# A nanobody against a plant Arf-GAP protein, swap by swap

Let's begin with a histidine. It sat on a helix of our target, an Arf-GAP domain-containing protein from the flowering-plant group Mesangiospermae, and the starting nanobody reached it from CDR1, CDR2 and CDR3. Nothing here was measured at the bench: every structure and every effect on binding was a model's prediction.

The target, possibly one domain of the full protein: MNEKANVSKELNAKHKKILEGLLKLPENKECADCKAKGPRWASVNLGIFICMQCSGIHRSLGVHISKVRSATLDTWLPEQVAFIQHMGNEKANNYWEAELPPNYDRVGIENFIRAKYVS

The starting nanobody: AVQLQASGGGFVQPGGSLRLSCAASGFTSSNSVMNWFRQAPGKEREFVSEIMIFVGVPYYADSVKGRFTISRDNSKNTVYLQMNSLRAEDTATYYCAKIEFLPDEPTEYTYWGQGTQVTVSS

Predicted structure:
């Protein structure tokens, strides 16, 4: 439980550079859920970049579904950085958005996010 | 040390099915990725499918999407590749691999298993 306390300032700076690079990739320039431009938050266990509004909704799902971190302000564990580097919004949504009905109404982003990640 | 044991290869007619298995042992990592790759004679090794063990999210190469299904059984530390509607061009040696995400640096390490031969021929 003290793993964040063990991330040095040097390692954190390296993580920040990696995350900034990931945010420039085409697949990550839009929020994974609402498509708002310039997401700066993430779900580190789902491996996605999301906007501030959607990050608040993800926090309400519970940590067993989504663990939220700021991509710019929070300290990440090295394995969280490596995992989101492996995943990203395109790979994740090839799965998560493939399961929604074609005519699913996205009325209210909270209802959309709950349907997407909470079976 | 991670050990991977792939099985289930064989000979099958076009249109047939095979199920590959990859059993992992020798490690206890909770956050990893299991992959299938294949290599046909004279060709580069190519990605087939992967599954993120923690979240259960699968991913497929375009050439196999809709025909192959990757799944996992975490209680057995095993992933499966169900291959349906097989074609001659699916003939290859199939390899499983496991990607571990390191705890002290933002990098990954890949363990490779032995290949299993899949031959699709009339």
């Amino acid at each position: 439980m003290n793993e964040k306390a063990n991330v040095s300032k040097e390692l954190n700076a390296k993580h920040k550079k990696i995350l900034e690079g990931l945010l420039k990739l085409p697949e990550n320039k839009e929020c994974a859920d609402c498509k708002a431009k310039g997401p700066r938050w993430a779900s580190v266990n789902l491996g996605i970049f999301i906007c501030m509004q959607c990050s608040g909704i993800h926090r309400s799902l519970g940590v067993h579904i989504s663990k939220v971190r700021s991509a710019t302000l929070d300290t990440w564990l090295p394995e969280q950085v490596a995992f989101i580097q492996h995943m990203g919004n395109e790979k994740a949504n090839n799965y998560w958005e493939a399961e929604l009905p074609p005519n699913y109404d996205r009325v209210g982003i909270e209802n959309f996010i709950r349907a997407k990640y909470v079976s | 040390a991670v050990q991977l044991q792939a099985s289930g290869g064989g000979f099958v007619q076009p249109g047939g099915s095979l199920r590959l298995s990859c059993a992992a042992s020798g490690f206890t990592s909770s956050n990893s990725v299991m992959n299938w790759f294949r290599q046909a004679p004279g060709k580069e090794r190519e990605f087939v499918s992967e599954i993120m063990i923690f979240v259960g999210v699968p991913y497929y190469a375009d050439s196999v999407k809709g025909r192959f299904t990757i799944s996992r059984d975490n209680s057995k530390n095993t992933v499966y590749l169900q291959m349906n509607s097989l074609r001659a061009e699916d003939t290859a040696t199939y390899y499983c691999a496991k990607i571990e995400f390191l705890p002290d640096e933002p990098t990954e390490y890949t363990y490779w298993g032995q290949g299993t031969q899949v031959t699709v021929s009339s």

Numbering ran sequentially along each chain, with no antibody scheme, which made that histidine H86. The binder's V33 and F101 rested against it, while E50 hydrogen-bonded to it and formed a salt bridge with target K91. Around them, binder M52 lay on target F83 and M87, binder V57 on target Y95 and W96, and binder P106 on target K14, H15, I18 and V81. Each design was built from, and compared with, the current lead, meaning the best design up to that point.

## 1. P106A

Predicted binding after P106A was far worse than that of the current lead. This CDR3 proline had nestled among the target's helical residues K14, H15, I18 and V81, and with alanine the binder could not be placed reliably. Proline's ring both offers a nonpolar surface and restrains the backbone, and either may have mattered.

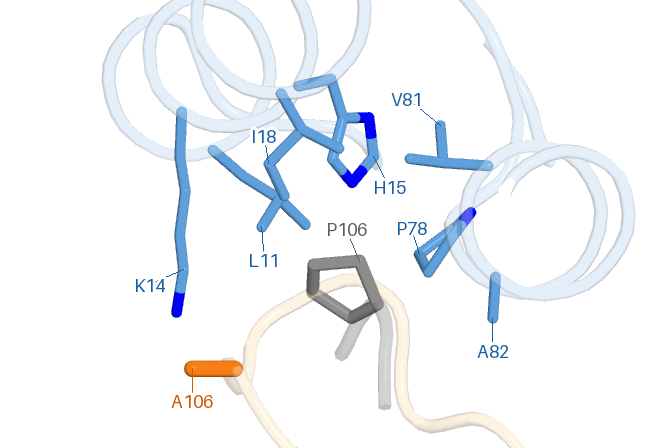
P106A laid onto the earlier pose near target K14, H15, I18 and V81, with the old side chain gray, the new one orange and target residues blue. Only one of the repeated predictions is pictured each time, with dashes for its possible hydrogen bonds; the text follows the consensus of the predictions, so the two can differ.

## 2. I99Q

What I99Q did, basically, was reduce predicted binding sharply. The isoleucine, in CDR3, had only grazed target H86, yet glutamine left the binding mode uncertain. So light a contact did not explain the loss; perhaps the nonpolar side chain had supported the binder's own loops.

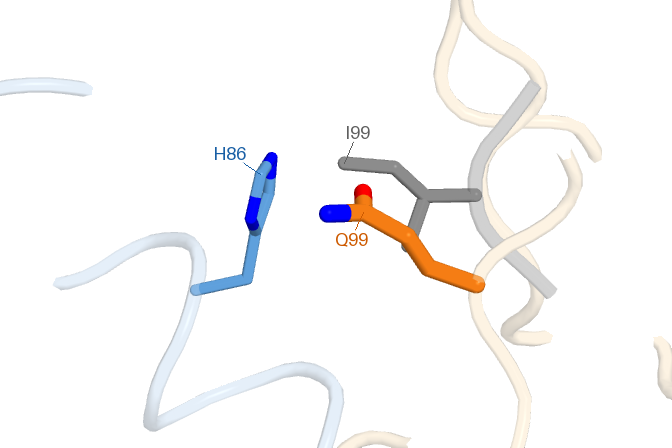
I99Q beside target H86.

## 3. V33L

The summary for V33L: no real movement in predicted binding. Leucine at this CDR1 position leaned on target H86, as valine had. Binder E108 gained a hydrogen bond to H86, and binder Y59 traded target N94 for M87. The extra bulk brought no net benefit, and the starting design remained the current lead.

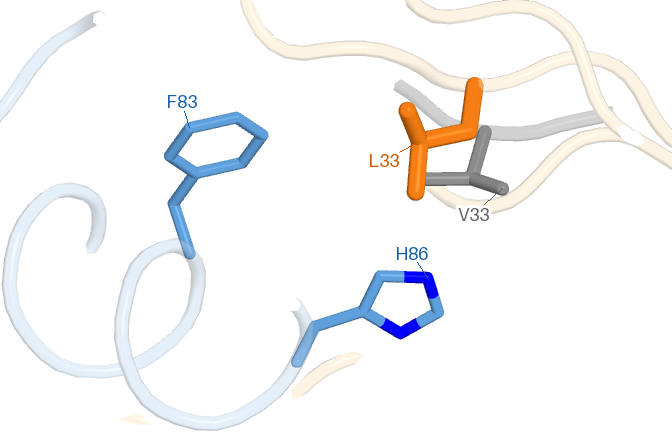
V33L with target F83 and H86.

## 4. N31R+E50D

With N31R+E50D, modelled binding fell far below that of the current lead, and no dependable pose emerged. Binder N31, in CDR1, had merely brushed target F83, whereas E50, in CDR2, had held target H86 and K91. Aspartate keeps the charge but is a carbon shorter, so it may have fallen short of those partners. The bulky arginine could also have been responsible.

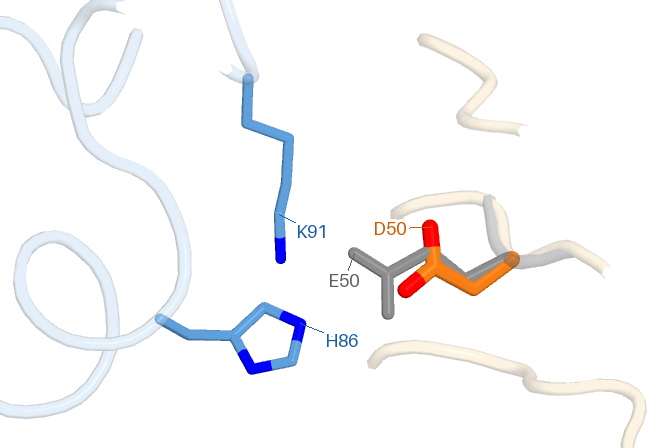
E50D laid onto the earlier pose, with target H86 and K91.

## 5. E105F+P106I

What E105F+P106I did was cut predicted binding steeply. In CDR3, E105 had skimmed target P78, and its replacement, phenylalanine, settled on target I18. Isoleucine at 106, however, kept none of proline's hold on target K14, H15, I18 and V81. The loop appeared to have rearranged, though the blame could not be divided between the swaps.

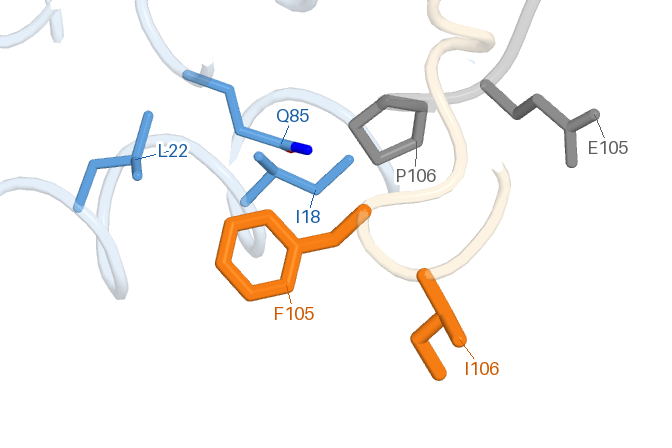
E105F+P106I near target I18, L22 and Q85, with the old binder laid onto the new pose.

## 6. V33A

For V33A, the direction of predicted binding was upward. Alanine gave up valine's contact with target H86, but binder E108 gained a hydrogen bond to that histidine, and the backbones of binder L102 and target E79 formed another. Leucine had also brought the E108 bond, so the backbone bond seemed the likelier difference, perhaps because a small residue let CDR3 settle. V33A was carried forward.

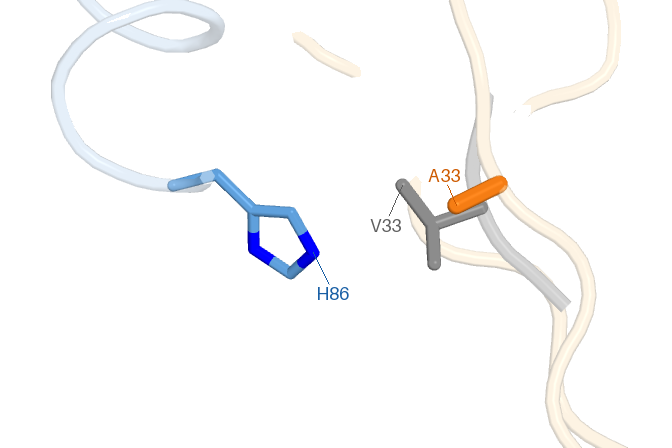
V33A next to target H86.

## 7. N31L+M52F

Binding after N31L+M52F was predicted to be far weaker than the current lead's. Binder N31 had lightly touched target E79 and F83, and M52, in CDR2, had lain against target H86, M87 and K91. The new design found no convincing placement. A rigid ring might not have fitted where flexible methionine did, but this pair could not establish that.

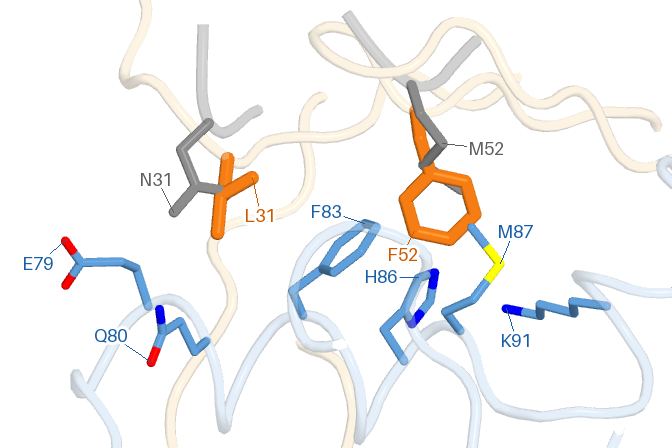
N31L+M52F among target E79, F83, H86, M87 and K91.

## 8. M52N+P106N

Basically, M52N+P106N lowered expected binding a great deal. It put polar amides where the binder had packed against the target, around M87 on one side and I18 on the other, and the pose became uncertain. Burying an amide without hydrogen-bond partners is costly, which could have applied at either position.

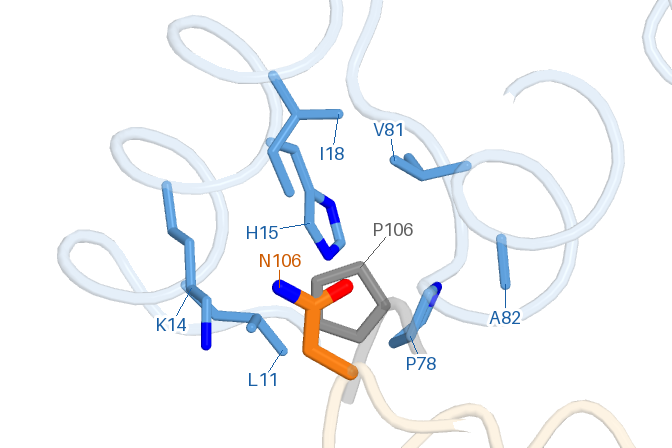
P106N laid onto the earlier pose, near target K14, H15, I18 and V81.

## 9. P103E

The short version for P103E: predicted binding went up. This CDR3 proline had scarcely met target P78 and E79. Glutamate brought a negative charge close to E79, which should repel and so hardly explained the gain. Elsewhere, the backbone of binder P106 gained a hydrogen bond to target Q85 and binder Y59 reached target Y95, while binder M52 left target K91. Releasing proline's restraint may have helped the loop fit. P103E joined V33A in the current lead.

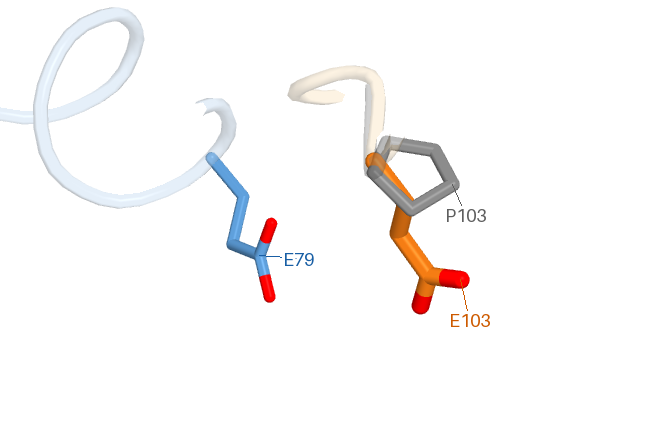
P103E beside target E79.

## 10. N31L+P58T

Computed binding after N31L+P58T was better than that of the current lead. Binder L31 pressed against target E79 and F83, which asparagine had only brushed. In CDR2, threonine loosened proline's contact with target Y95, and E50 lost some packing against target H86. Leucine on an aromatic ring was a plausible source of the gain, though neither swap was tested alone. Both were carried forward, and suspicion for design 7 shifted toward M52F.

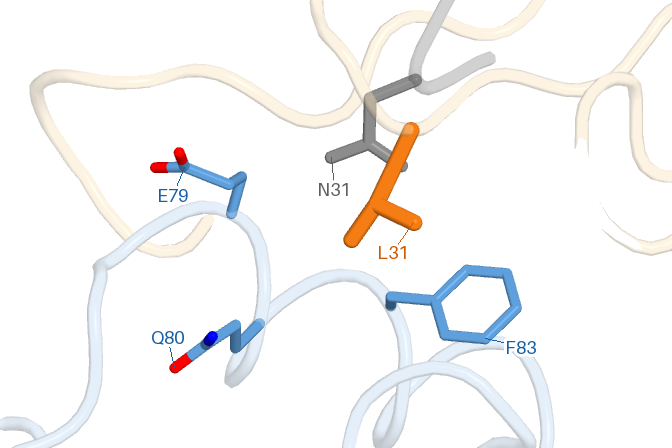
N31L with target E79, Q80 and F83.

## 11. M52G+L102I

What M52G+L102I did was weaken predicted binding severely. Glycine, having no side chain, gave up methionine's packing on target F83, H86 and M87. Isoleucine at CDR3 position 102 lost the backbone hydrogen bond to target E79, possibly because branching close to the main chain changed the loop's shape. Either loss could have been decisive.

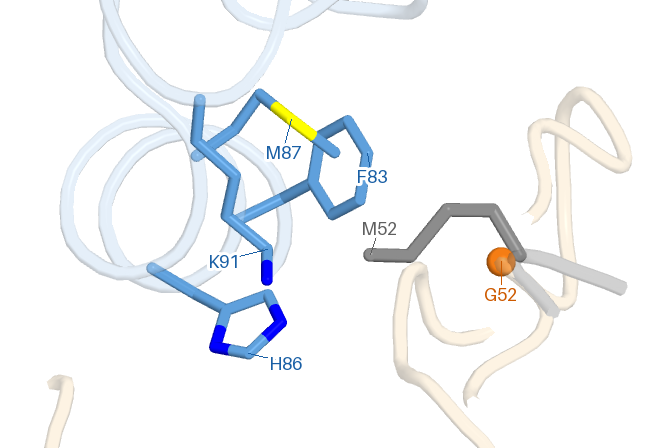
M52G with target F83, H86, M87 and K91.

## 12. E105L

For E105L, the predicted direction was steeply downward. Glutamate had made only glancing contact with target P78, and leucine found no lasting partner. The losses showed up along the loop: binder L102 lost its backbone bond to target E79, E103 stopped packing on that same residue, and P106 slipped off target K14. The glutamate may have helped CDR3 keep its shape in a way that a greasy residue could not.

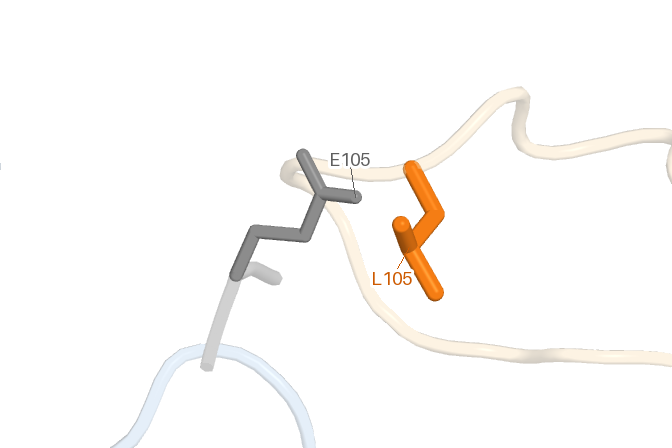
E105L with the old binder laid onto the new pose and no target residue close enough to draw.

## 13. S32Y

Predicted binding after S32Y was on par with that of the current lead. Neither serine nor tyrosine at this CDR1 position engaged the target steadily, although binder E50 regained its packing on target H86. There was apparently room for a ring but little for it to do, and the swap was not kept.

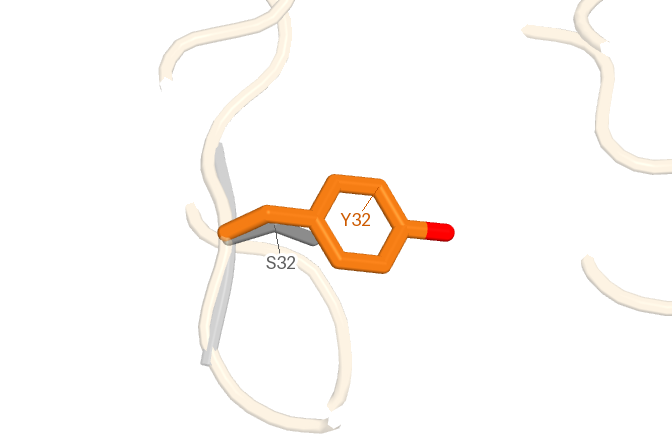
S32Y, with no target residue near enough to show.

## 14. F101W+E105L

The effect of F101W+E105L was a large drop in modelled binding. In CDR3, F101 had spanned target E79, A82, F83 and H86, while the larger tryptophan kept only A82 and H86. Binder L102 and E103 also lost touch with target E79. Since E105L alone had already caused a large drop, the cost of tryptophan itself stayed unknown.

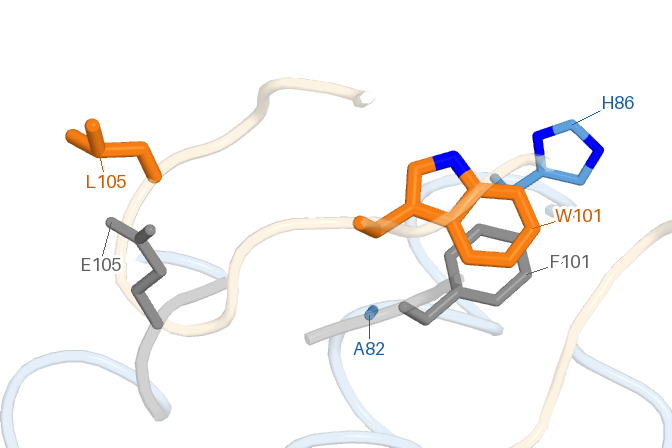
F101W+E105L with target A82 and H86, the old binder laid onto the new pose.

## 15. P106E

In brief, P106E sent predicted binding a long way down. Glutamate still lay against target K14, I18 and V81, and even formed a salt bridge with K14. But the contact with target H15 and the backbone bond to target Q85 disappeared, as did the bond between binder L102 and target E79. A new charge pair apparently could not replace proline's shape and stiffness.

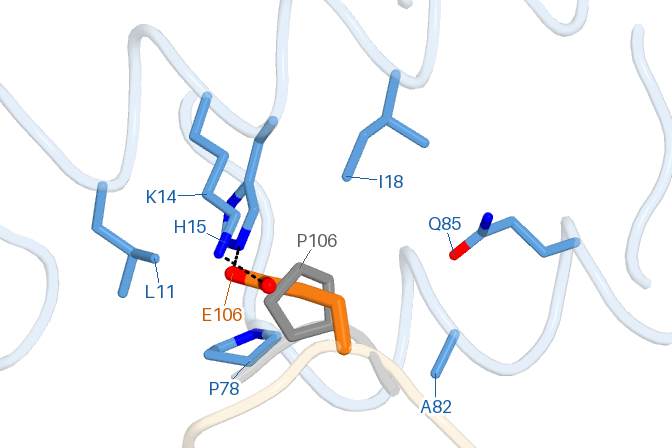
P106E among target K14, H15, I18 and Q85.

## 16. L102Q

After L102Q, expected binding roughly matched that of the current lead. Glutamine preserved the backbone hydrogen bond to target E79, and binder L31 added a contact with target Q80. A bond made by the main chain can survive a change of side chain, which probably explained the tolerance. Leucine stayed in the current lead.

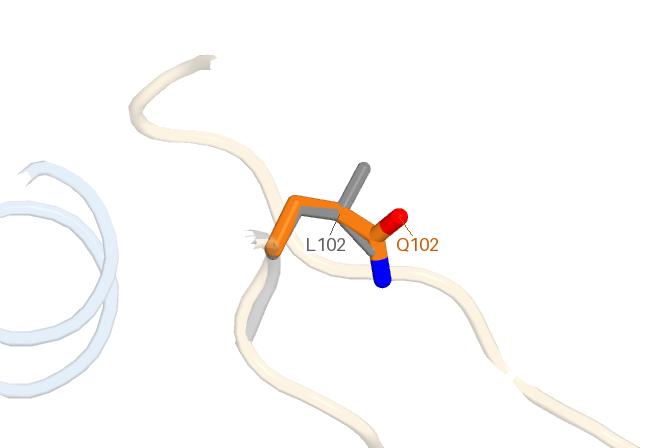
L102Q, with no target residue close enough to draw.

## 17. E103D

What E103D did, basically, was leave predicted binding as it was. The shorter aspartate only skimmed target P78 and E79, shedding both the close like charge and the packing against E79. Those changes may have cancelled, and the result also fitted the idea that removing proline had been what mattered here. Glutamate was retained.

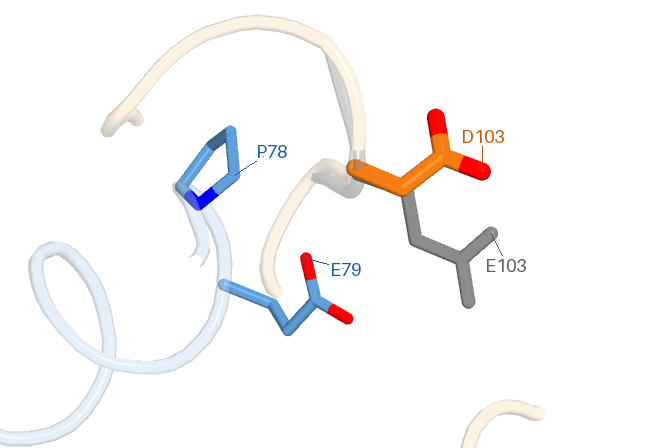
E103D near target P78 and E79.

## What this target wanted

So where did we end up? The best overall was design 10, carrying N31L+V33A+P58T+P103E. It was predicted to bind far better than the start, and its interface was modelled with confidence.

Its sequence: AVQLQASGGGFVQPGGSLRLSCAASGFTSSLSAMNWFRQAPGKEREFVSEIMIFVGVTYYADSVKGRFTISRDNSKNTVYLQMNSLRAEDTATYYCAKIEFLEDEPTEYTYWGQGTQVTVSS

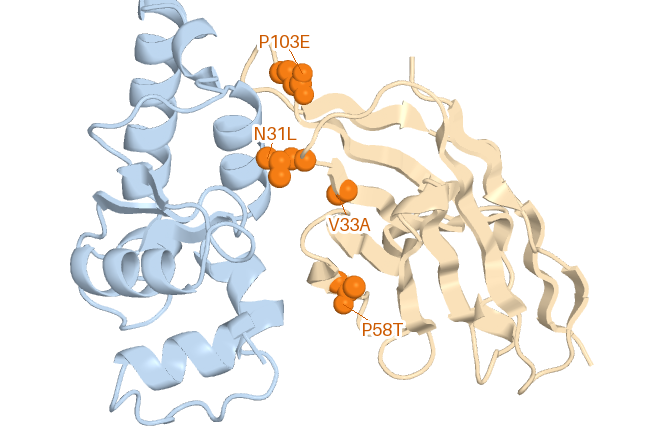
The whole final complex, with the target pale blue, the binder pale orange and the side chains of N31L+V33A+P58T+P103E as orange spheres.

The predictions favored nonpolar cover for a largely helical surface. The binder's F101, flexible M52 and L31 gathered around target F83, with the first two also reaching H86, while binder V57 and Y59 covered the patch around target Y95. Polar partners completed the site: binder E50 and E108 both hydrogen-bonded to target H86, and E50 paired with target K91. Much of that rested on modelled contacts, because these positions were changed only in pairs or not at all.

Single swaps gave firmer guidance. On the binder, the predictions favored a small alanine at 33, nonpolar isoleucine at 99, an acidic residue over proline at 103, glutamate at 105, and proline at 106 against target H15 and I18. Together these appeared to let the CDR3 backbone bond to target E79 and Q85. Position 32 tolerated tyrosine, and 102 tolerated glutamine.

The things to avoid, by the same predictions, were replacing the binder's P106, putting a polar amide at 99 and making 105 greasy, along with, less certainly, replacing M52 or shortening E50. As I99 and E105 suggested, a residue that hardly met the target could still matter a great deal to the loop that did.